# Fitting a nanobody to a DUF4440 domain

The site on this bacterial DUF4440 domain-containing protein posed a problem of mixed chemistry. Aromatic and aliphatic side chains from its strands and a helical stretch lay among carboxylates, amides and lysines. A binder had to cover the greasy surface while leaving those polar groups either solvated or paired.

Target sequence: MSILAKYNAAMEAKDEAAMNEILHDDYKFTMHASGNVLGKADVIKWAMSGDIKRDKIRVLFENDEIGVEHAFVTFNDGNTEAVMAVFKYQDGKMISLETGATKIPK

Starting nanobody: EVQLLESGGGEVQPGGSLRLSCAASGFTISSTLMHWYRQAPGKQREWVSTIVLNGGGIYAESVKGRFTISRDNAKNTLYLQMSSLRAEDTAVYYCARFPGWTADNNVWGQGTLVTVKP

Structure prediction before any mutation:
């Protein structure tokens, strides 16, 4: 399975052990709207919290250096965003995530 | 109407502690991510901490180990317990509701000033 395929399965299953294997120890997630940059442990804590549900996931591009996917993300408060995600890889693991998001009107 | 009101700021000596409160109305704070931000004079507003839905805290590197985010769902109130305060922690502290990756639905409080004396 590709790195994105493993990531998508782990996120769906809320599999903390799989997430720890997929993410590089130096992982950084940049959240542009808030200015937050989250590390591996914090991203896993958020992912396990139940805050988000991802739907209609499309892998748009993937090679040994990057993965690009689009998904609709619904947050626990009912808001939905169309999210373009760019993951960078190092040593066969995800080392960074950057996103662009468009709010979907209710 | 959604509103956030911070309190608990004040003056404190280096190494001291303060607990900030953020009273929320118009929504249930346990239903969304809640955040603390701060803005020092002449600087941009920066993220401090987030409480996730199951009650876990996420922290900026500069405050890890010194600050604890929490909430009281019965009082619909968010807290920031600050300890080992340093001069660089001097800022106006804001609580925020931030439900997504875009900024469109953010709600901010008016802020409470924390001053750490030299």
């Amino acid at each position: 399975m590709s790195i994105l395929a493993k990531y998508n399965a782990a996120m769906e299953a809320k599999d903390e052990a799989a997430m720890n294997e997929i993410l590089h120890d130096d992982y950084k997630f940049t959240m542009h709207a808030s200015g937050n940059v989250l590390g591996k442990a914090d991203v896993i804590k958020w992912a396990m919290s139940g805050d988000i549900k991802r739907d209609k996931i499309r892998v748009l591009f993937e090679n040994d250096e990057i993965g690009v996917e689009h998904a609709f993300v619904t947050f626990n408060d009912g808001n939905t965003e169309a999210v373009m995600a760019v993951f960078k890889y190092q040593d066969g693991k995800m080392i960074s995530l950057e996103t662009g998001a468009t709010k979907i009107p209710k | 109407e959604v509103q956030l009101l911070e309190s608990g700021g004040g003056e404190v000596q280096p190494g001291g502690s303060l607990r900030l409160s953020c009273a929320a109305s118009g929504f249930t704070i346990s239903s969304t991510l809640m955040h603390w931000y701060r803005q020092a004079p002449g600087k941009q507003r920066e993220w401090v901490s987030t409480i996730v839905l199951n009650g876990g805290g996420i922290y900026a590197e500069s405050v890890k180990g010194r600050f604890t985010i929490s909430r009281d769902n019965a009082k619909n109130t968010l807290y920031l317990q600050m300890s080992s305060l340093r001069a660089e922690d001097t800022a106006v502290y804001y609580c925020a509701r931030f439900p997504g990756w875009t900024a469109d639905n953010n709600v901010w409080g008016q802020g409470t000033l924390v001053t750490v004396k030299p």

The structures and binding effects described here were all computed, so they are plausible estimates rather than measurements. Numbering runs sequentially along each chain, not by an antibody scheme. Each mutant was built on, and compared with, the best design so far, called the incumbent.

## 1. P99→I + G100→K

Consider P99→I + G100→K, which was predicted to weaken binding severely. Both original CDR3 residues only grazed the target near its F75, and the mutant could not be placed reliably. Proline and glycine have unusual backbone preferences, so replacing both may have reshaped the loop. The starting design remained the incumbent.

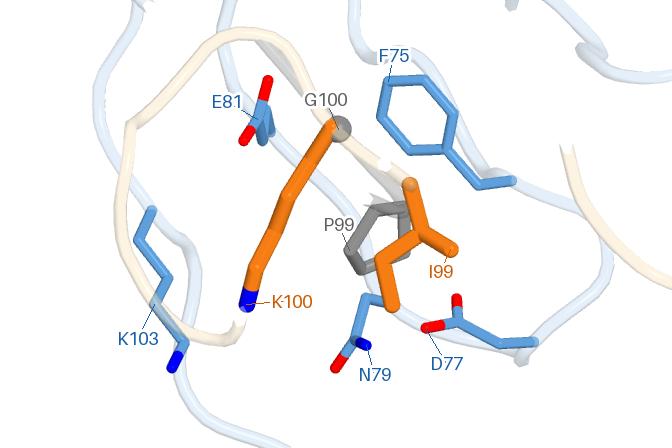
P99→I + G100→K by target F75, D77, N79 and E81, with old side chains gray, new ones orange and target residues blue. Dashes in these pictures mark polar contacts in a single prediction; the text follows the consensus of the predictions, so the two can differ.

## 2. P99→S + W101→F

Binding-wise, the P99→S + W101→F mutant was modelled as improved. In CDR3, S99 packed against target F75 and hydrogen-bonded to target D77, both of which proline had only brushed. F101 kept the tryptophan's contacts with target F29, W46, F75 and V83 and its backbone hydrogen bond to target E81, while adding target M31, T99 and A101. The smaller ring perhaps seated better in this hydrophobic pocket, though either mutation could have supplied the gain. This became the incumbent.

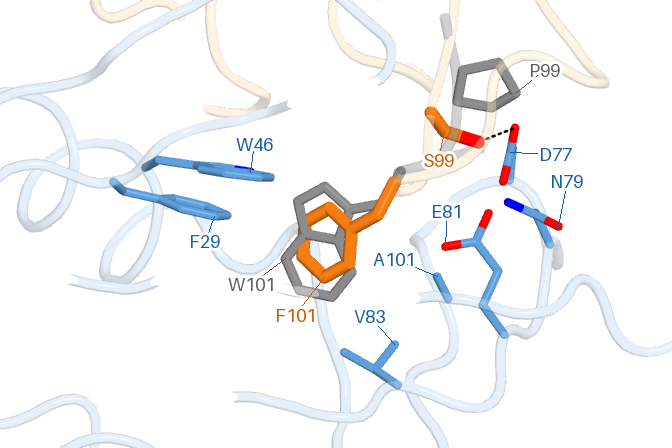
P99→S + W101→F among target F29, W46, D77 and V83.

## 3. I58→R + T102→V

The predicted outcome of I58→R + T102→V was a loss of binding. In CDR2, R58 traded packing on target L38, D42 and K45 for a salt bridge to that aspartate. In CDR3, V102 kept threonine's packing and backbone bond but lacked the hydroxyl that had bonded to target E81. The pose shifted, breaking hydrogen bonds from binder S31 and Y37 to target N76 and S34, respectively. The new ion pair apparently could not compensate, and neither mutation was kept.

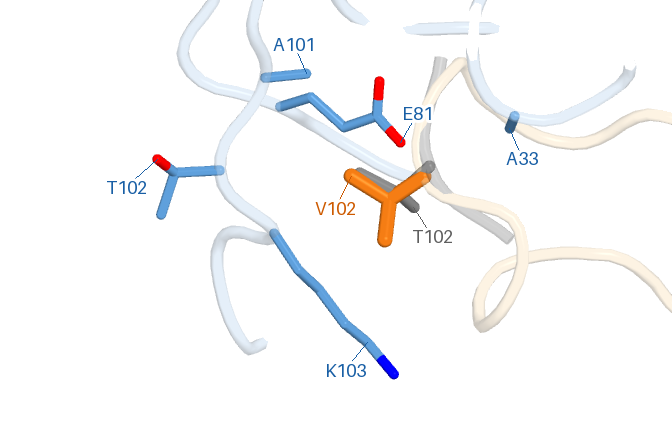
T102→V beside target E81, A101 and K103.

## 4. L33→Y + F98→D

Consider L33→Y + F98→D, which greatly worsened computed binding. L33 in CDR1 had rested on target W46 and D51, and F98 in CDR3 on target S34. No convincing complex emerged, so crowding by tyrosine and the cost of burying aspartate were only possibilities. The incumbent stood.

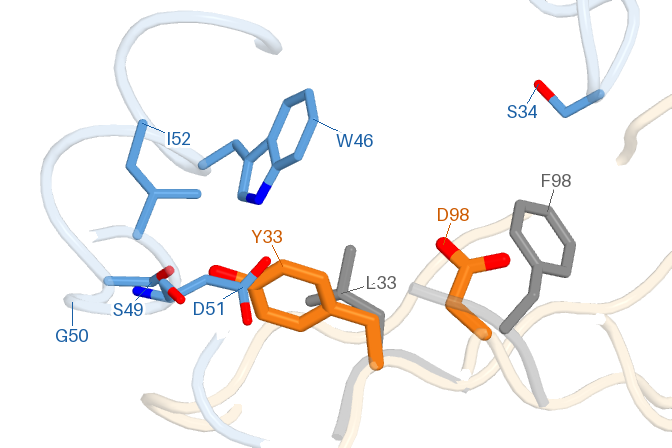
L33→Y + F98→D laid onto the earlier design's pose, near target S34, W46 and D51.

## 5. S99→Y + G100→L

In predicted binding, the S99→Y + G100→L mutant was badly impaired. Locally CDR3 looked well engaged: Y99 hydrogen-bonded to target D77 and N79, and L100 reached target M31, W46 and F75. However, binder F101 lost target M31, and binder S31 lost its bond to target N76. The added bulk may have displaced existing interactions, and the pair was dropped.

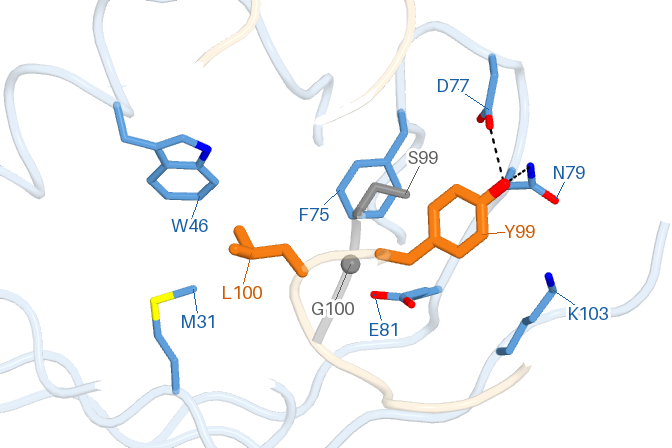
S99→Y + G100→L with target M31, W46, F75, D77 and N79.

## 6. G100→V + T102→N

The outcome of G100→V + T102→N was a fall in expected affinity. V100 met target F29, M31, W46 and F75, possibly competing with binder F101 for the pocket. N102 bonded to the backbone of target A101 but gave up threonine's hydrogen bonds to target E81. The incumbent was retained.

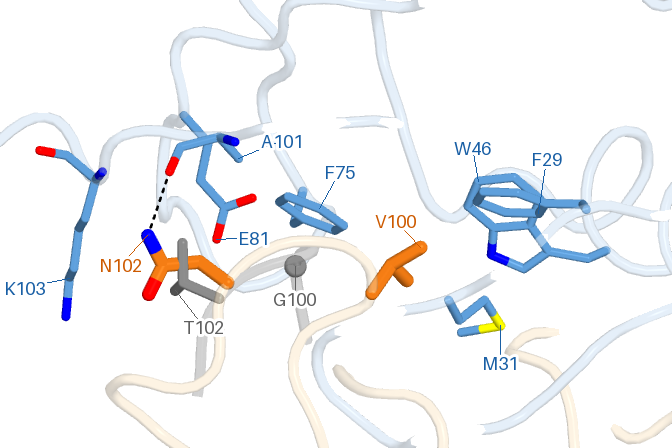
G100→V + T102→N amid target F29, M31, W46, E81 and A101.

## 7. L33→M + V52→E

Consider L33→M + V52→E, which sharply reduced modelled binding. Binder L33 and the CDR2 residue V52 had both leaned on target W46, and the mutant found no dependable pose. A carboxylate would plausibly be unwelcome against that indole, but methionine's share could not be separated. Both were discarded.

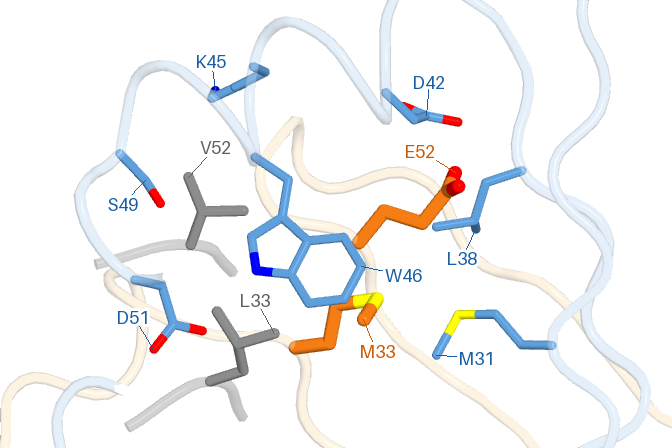
L33→M + V52→E near target K45, W46, S49 and D51.

## 8. N54→L + I58→Y

Binding-wise, the N54→L + I58→Y mutant was predicted to be impaired. In CDR2, position 54 left target S49 for target A41 and K45, while Y58 lay against target N36 and L38 and hydrogen-bonded to target D42. The nanobody shifted, again sacrificing its S31 and Y37 hydrogen bonds, which may have outweighed the new contacts. The incumbent stayed.

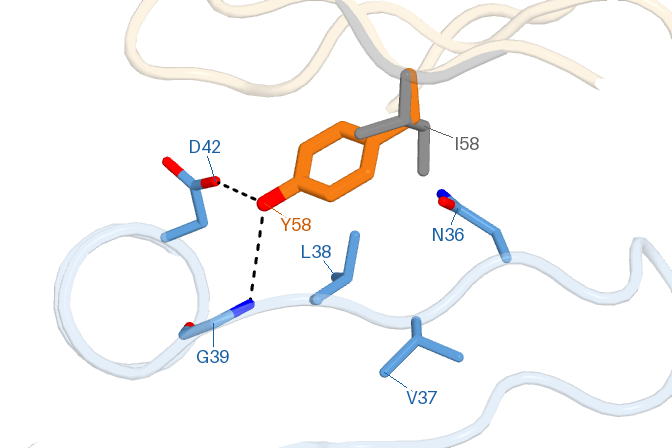
I58→Y by target N36, L38 and D42, with the old binder laid onto the new pose.

## 9. T50→Y + F101→V

The computed outcome of T50→Y + F101→V was a large loss of binding. No trustworthy pose remained. Valine was probably too short to fill the pocket occupied by binder F101, although tyrosine also added considerable bulk in CDR2, where T50 had merely skimmed target N36. Neither was carried forward.

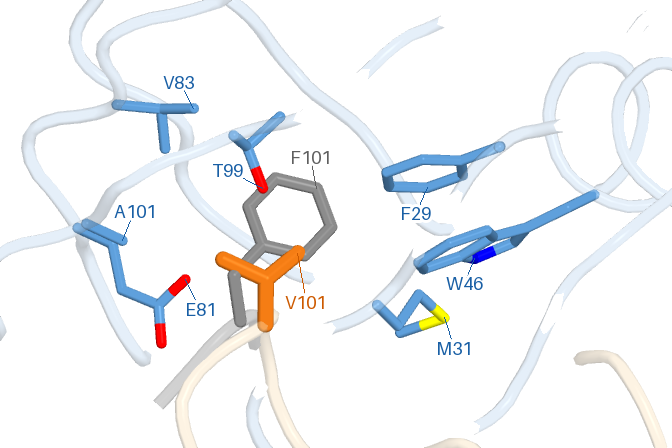
F101→V among target F29, M31, W46 and V83.

## 10. L33→Y + G100→R

Consider L33→Y + G100→R, which was expected to bind far more weakly. Its placement was too uncertain to read contacts from. Tyrosine enlarged a side chain facing target W46, and arginine put length and charge next to binder F101, so either might have been hard to accommodate. The incumbent held.

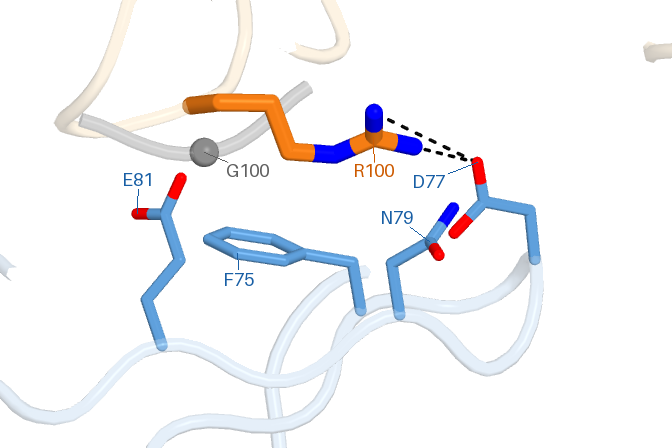
G100→R near target F75, D77, N79 and E81.

## 11. L33→T + I58→K

In modelled binding, the L33→T + I58→K mutant was severely impaired. Binder L33 had covered target W46, and binder I58 target L38, D42 and K45. Making both more polar may have cost hydrophobic packing, but there was no reliable complex to confirm it. The mutant was set aside.

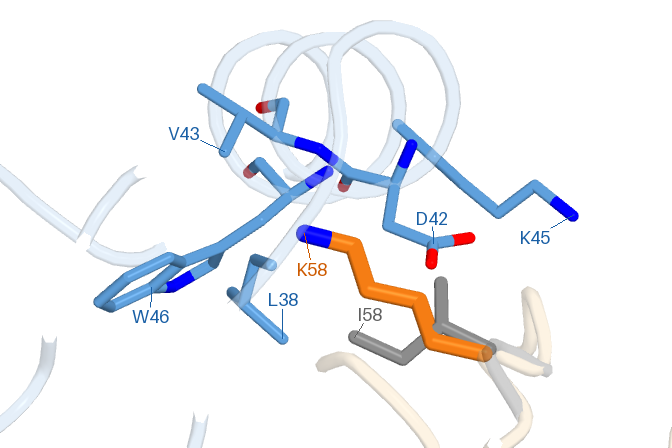
I58→K laid onto the earlier design's pose, beside target L38, D42 and K45.

## 12. L53→Y + G57→Y

The outcome of L53→Y + G57→Y was a steep drop in predicted binding. In CDR2, L53 had touched target D51 and N76, while the G57 backbone bonded to target K45. The mutant had no well-defined pose; perhaps the rings obstructed this close approach. The incumbent was unchanged.

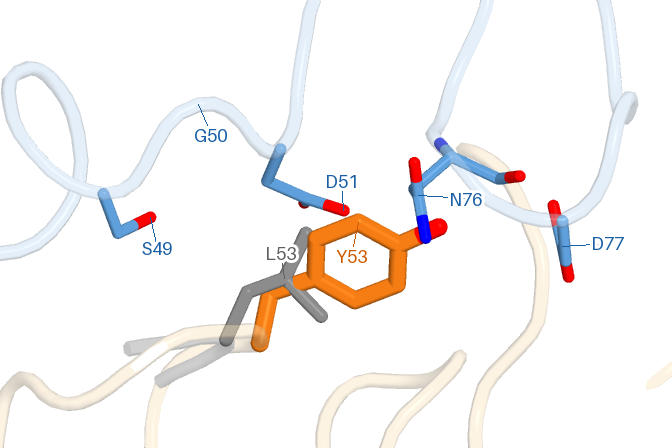
L53→Y laid onto the earlier design's pose, by target D51 and N76.

## 13. L33→V + L53→W

Consider L33→V + L53→W, which made computed binding much worse. Both binder leucines had contacted target D51. Shortening one and enlarging the other may have spoiled the fit around that target loop, though no credible arrangement emerged to show how. Both mutations were rejected.

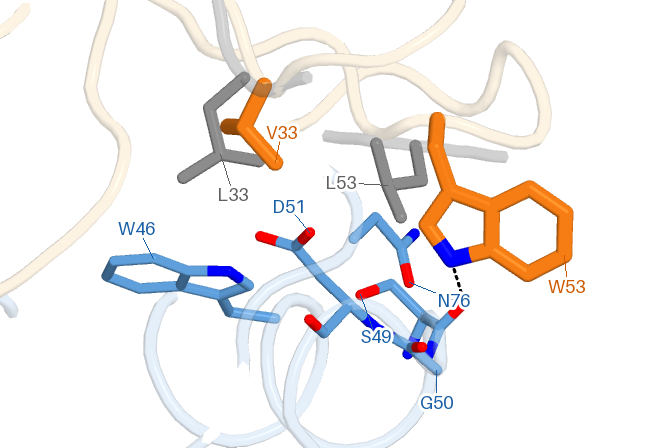
L33→V + L53→W around target W46, D51 and N76.

## 14. L33→I + S99→R

Binding-wise, the L33→I + S99→R mutant was modelled as heavily impaired. I33 preserved leucine's partners, and R99 formed a salt bridge with target D77. Meanwhile binder F98 moved from target S34 to target W46 and F75, and binder Y37 lost its bond to the target S34 backbone. That rearrangement may have been the price of the pair, which was not kept.

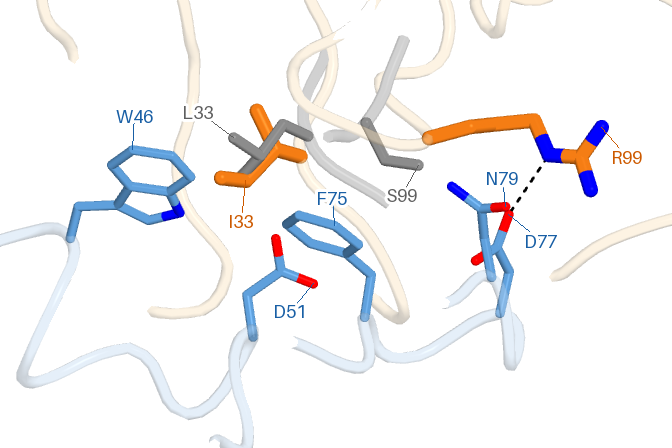
L33→I + S99→R with target W46, D51, D77 and N79.

## 15. F98→T + S99→G

The predicted outcome of F98→T + S99→G was a major loss of binding. T98 no longer reached target S34, and G99 had no hydroxyl to offer target D77. Binder Y37 also lost its hydrogen bond to target S34, and binder F101 its contact with target M31. Trimming CDR3 seemingly removed useful support, and the incumbent remained.

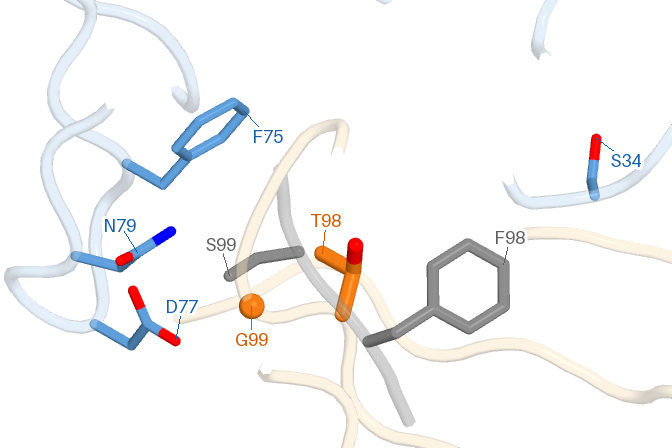
F98→T + S99→G near target S34, F75, D77 and N79.

## 16. L33→P + I58→L

Consider L33→P + I58→L, which improved predicted binding. P33 kept target D51 but let go of target W46, L58 covered the same target L38, D42 and K45 as isoleucine had, and binder A103 gained target A33. These contacts did not readily explain the gain. Proline might have stiffened CDR1, or leucine might have fitted the helix better, but neither was tested alone. This became the incumbent.

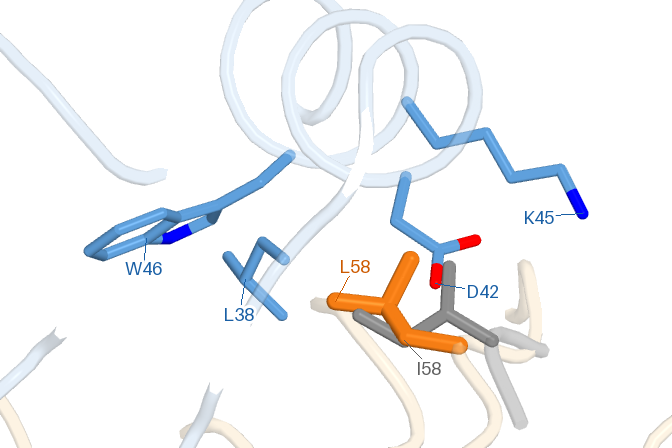
I58→L against target L38, D42, K45 and W46.

## 17. V52→L + L53→T

In expected binding, the V52→L + L53→T mutant was impaired. L52 added target K45 to valine's contacts with target W46 and S49. T53 hydrogen-bonded to target D51 but lost target N76, as did binder S31. Releasing that asparagine may have mattered, as may the extra bulk at binder position 52. Neither mutation was adopted.

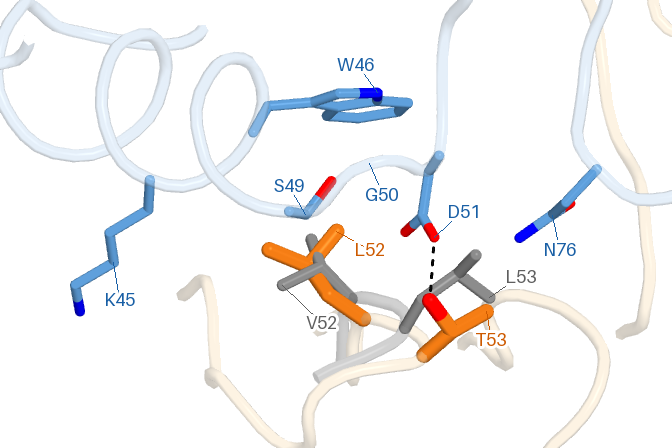
V52→L + L53→T beside target K45, W46, S49, D51 and N76.

## 18. V52→L + N105→D

The outcome of V52→L + N105→D was a loss of modelled binding. L52 again reached target K45, and CDR3 position 105, which had no stable partner in the incumbent, gained a salt bridge to target K103. The contacts left the decline unexplained. Sharing V52→L with the previous mutant made leucine a suspect, though an unproven one. The incumbent stood.

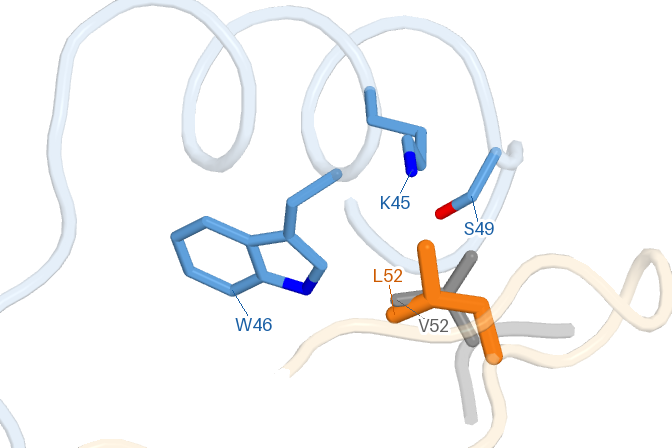
V52→L by target K45, W46 and S49.

## What this target wants from a binder

The best design carried L33→P + I58→L + P99→S + W101→F. It was predicted to bind far better than the start, with a confidently modelled interface.

Final nanobody: EVQLLESGGGEVQPGGSLRLSCAASGFTISSTPMHWYRQAPGKQREWVSTIVLNGGGLYAESVKGRFTISRDNAKNTLYLQMSSLRAEDTAVYYCARFSGFTADNNVWGQGTLVTVKP

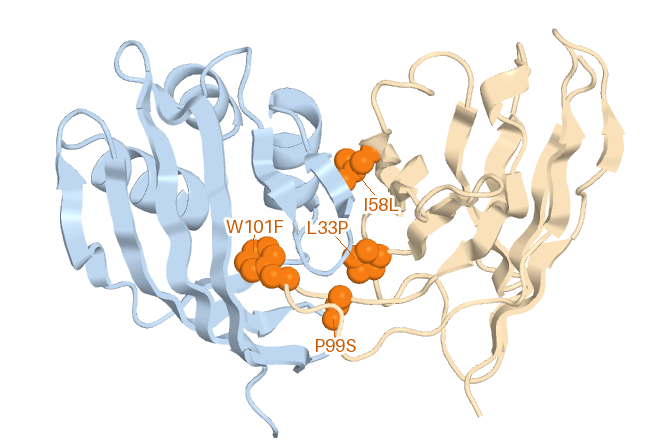
The whole final complex, with the target pale blue, the binder pale orange and side chains that differ from the start as orange spheres.

The predictions favored a CDR3 that put phenylalanine at 101 into the pocket around target F29, M31, W46, F75 and V83. Beside it they favored glycine at 100, an aromatic ring at 98 against target S34, and small hydroxyl side chains at 99 and 102, serving target D77 and N79 on one side and target E81 on the other.

Elsewhere on the binder, they favored proline at 33 together with leucine at 58, and the aliphatic V52 and L53 along the target's helix and loops. Binder K64 paired with target D42, and binder W47 covered target N36 and L38. The hydrogen bonds from binder S31 and Y37 to target N76 and S34 looked worth preserving, since weaker mutants often lost one or both.

The predictions disfavored pairs that enlarged binder position 100, shrank 101 to valine, or added aromatic bulk to CDR2. Every mutant that introduced a charge also fared worse, even when a salt bridge formed. Because all mutations came in pairs, these preferences were firmer for combinations than for any single residue.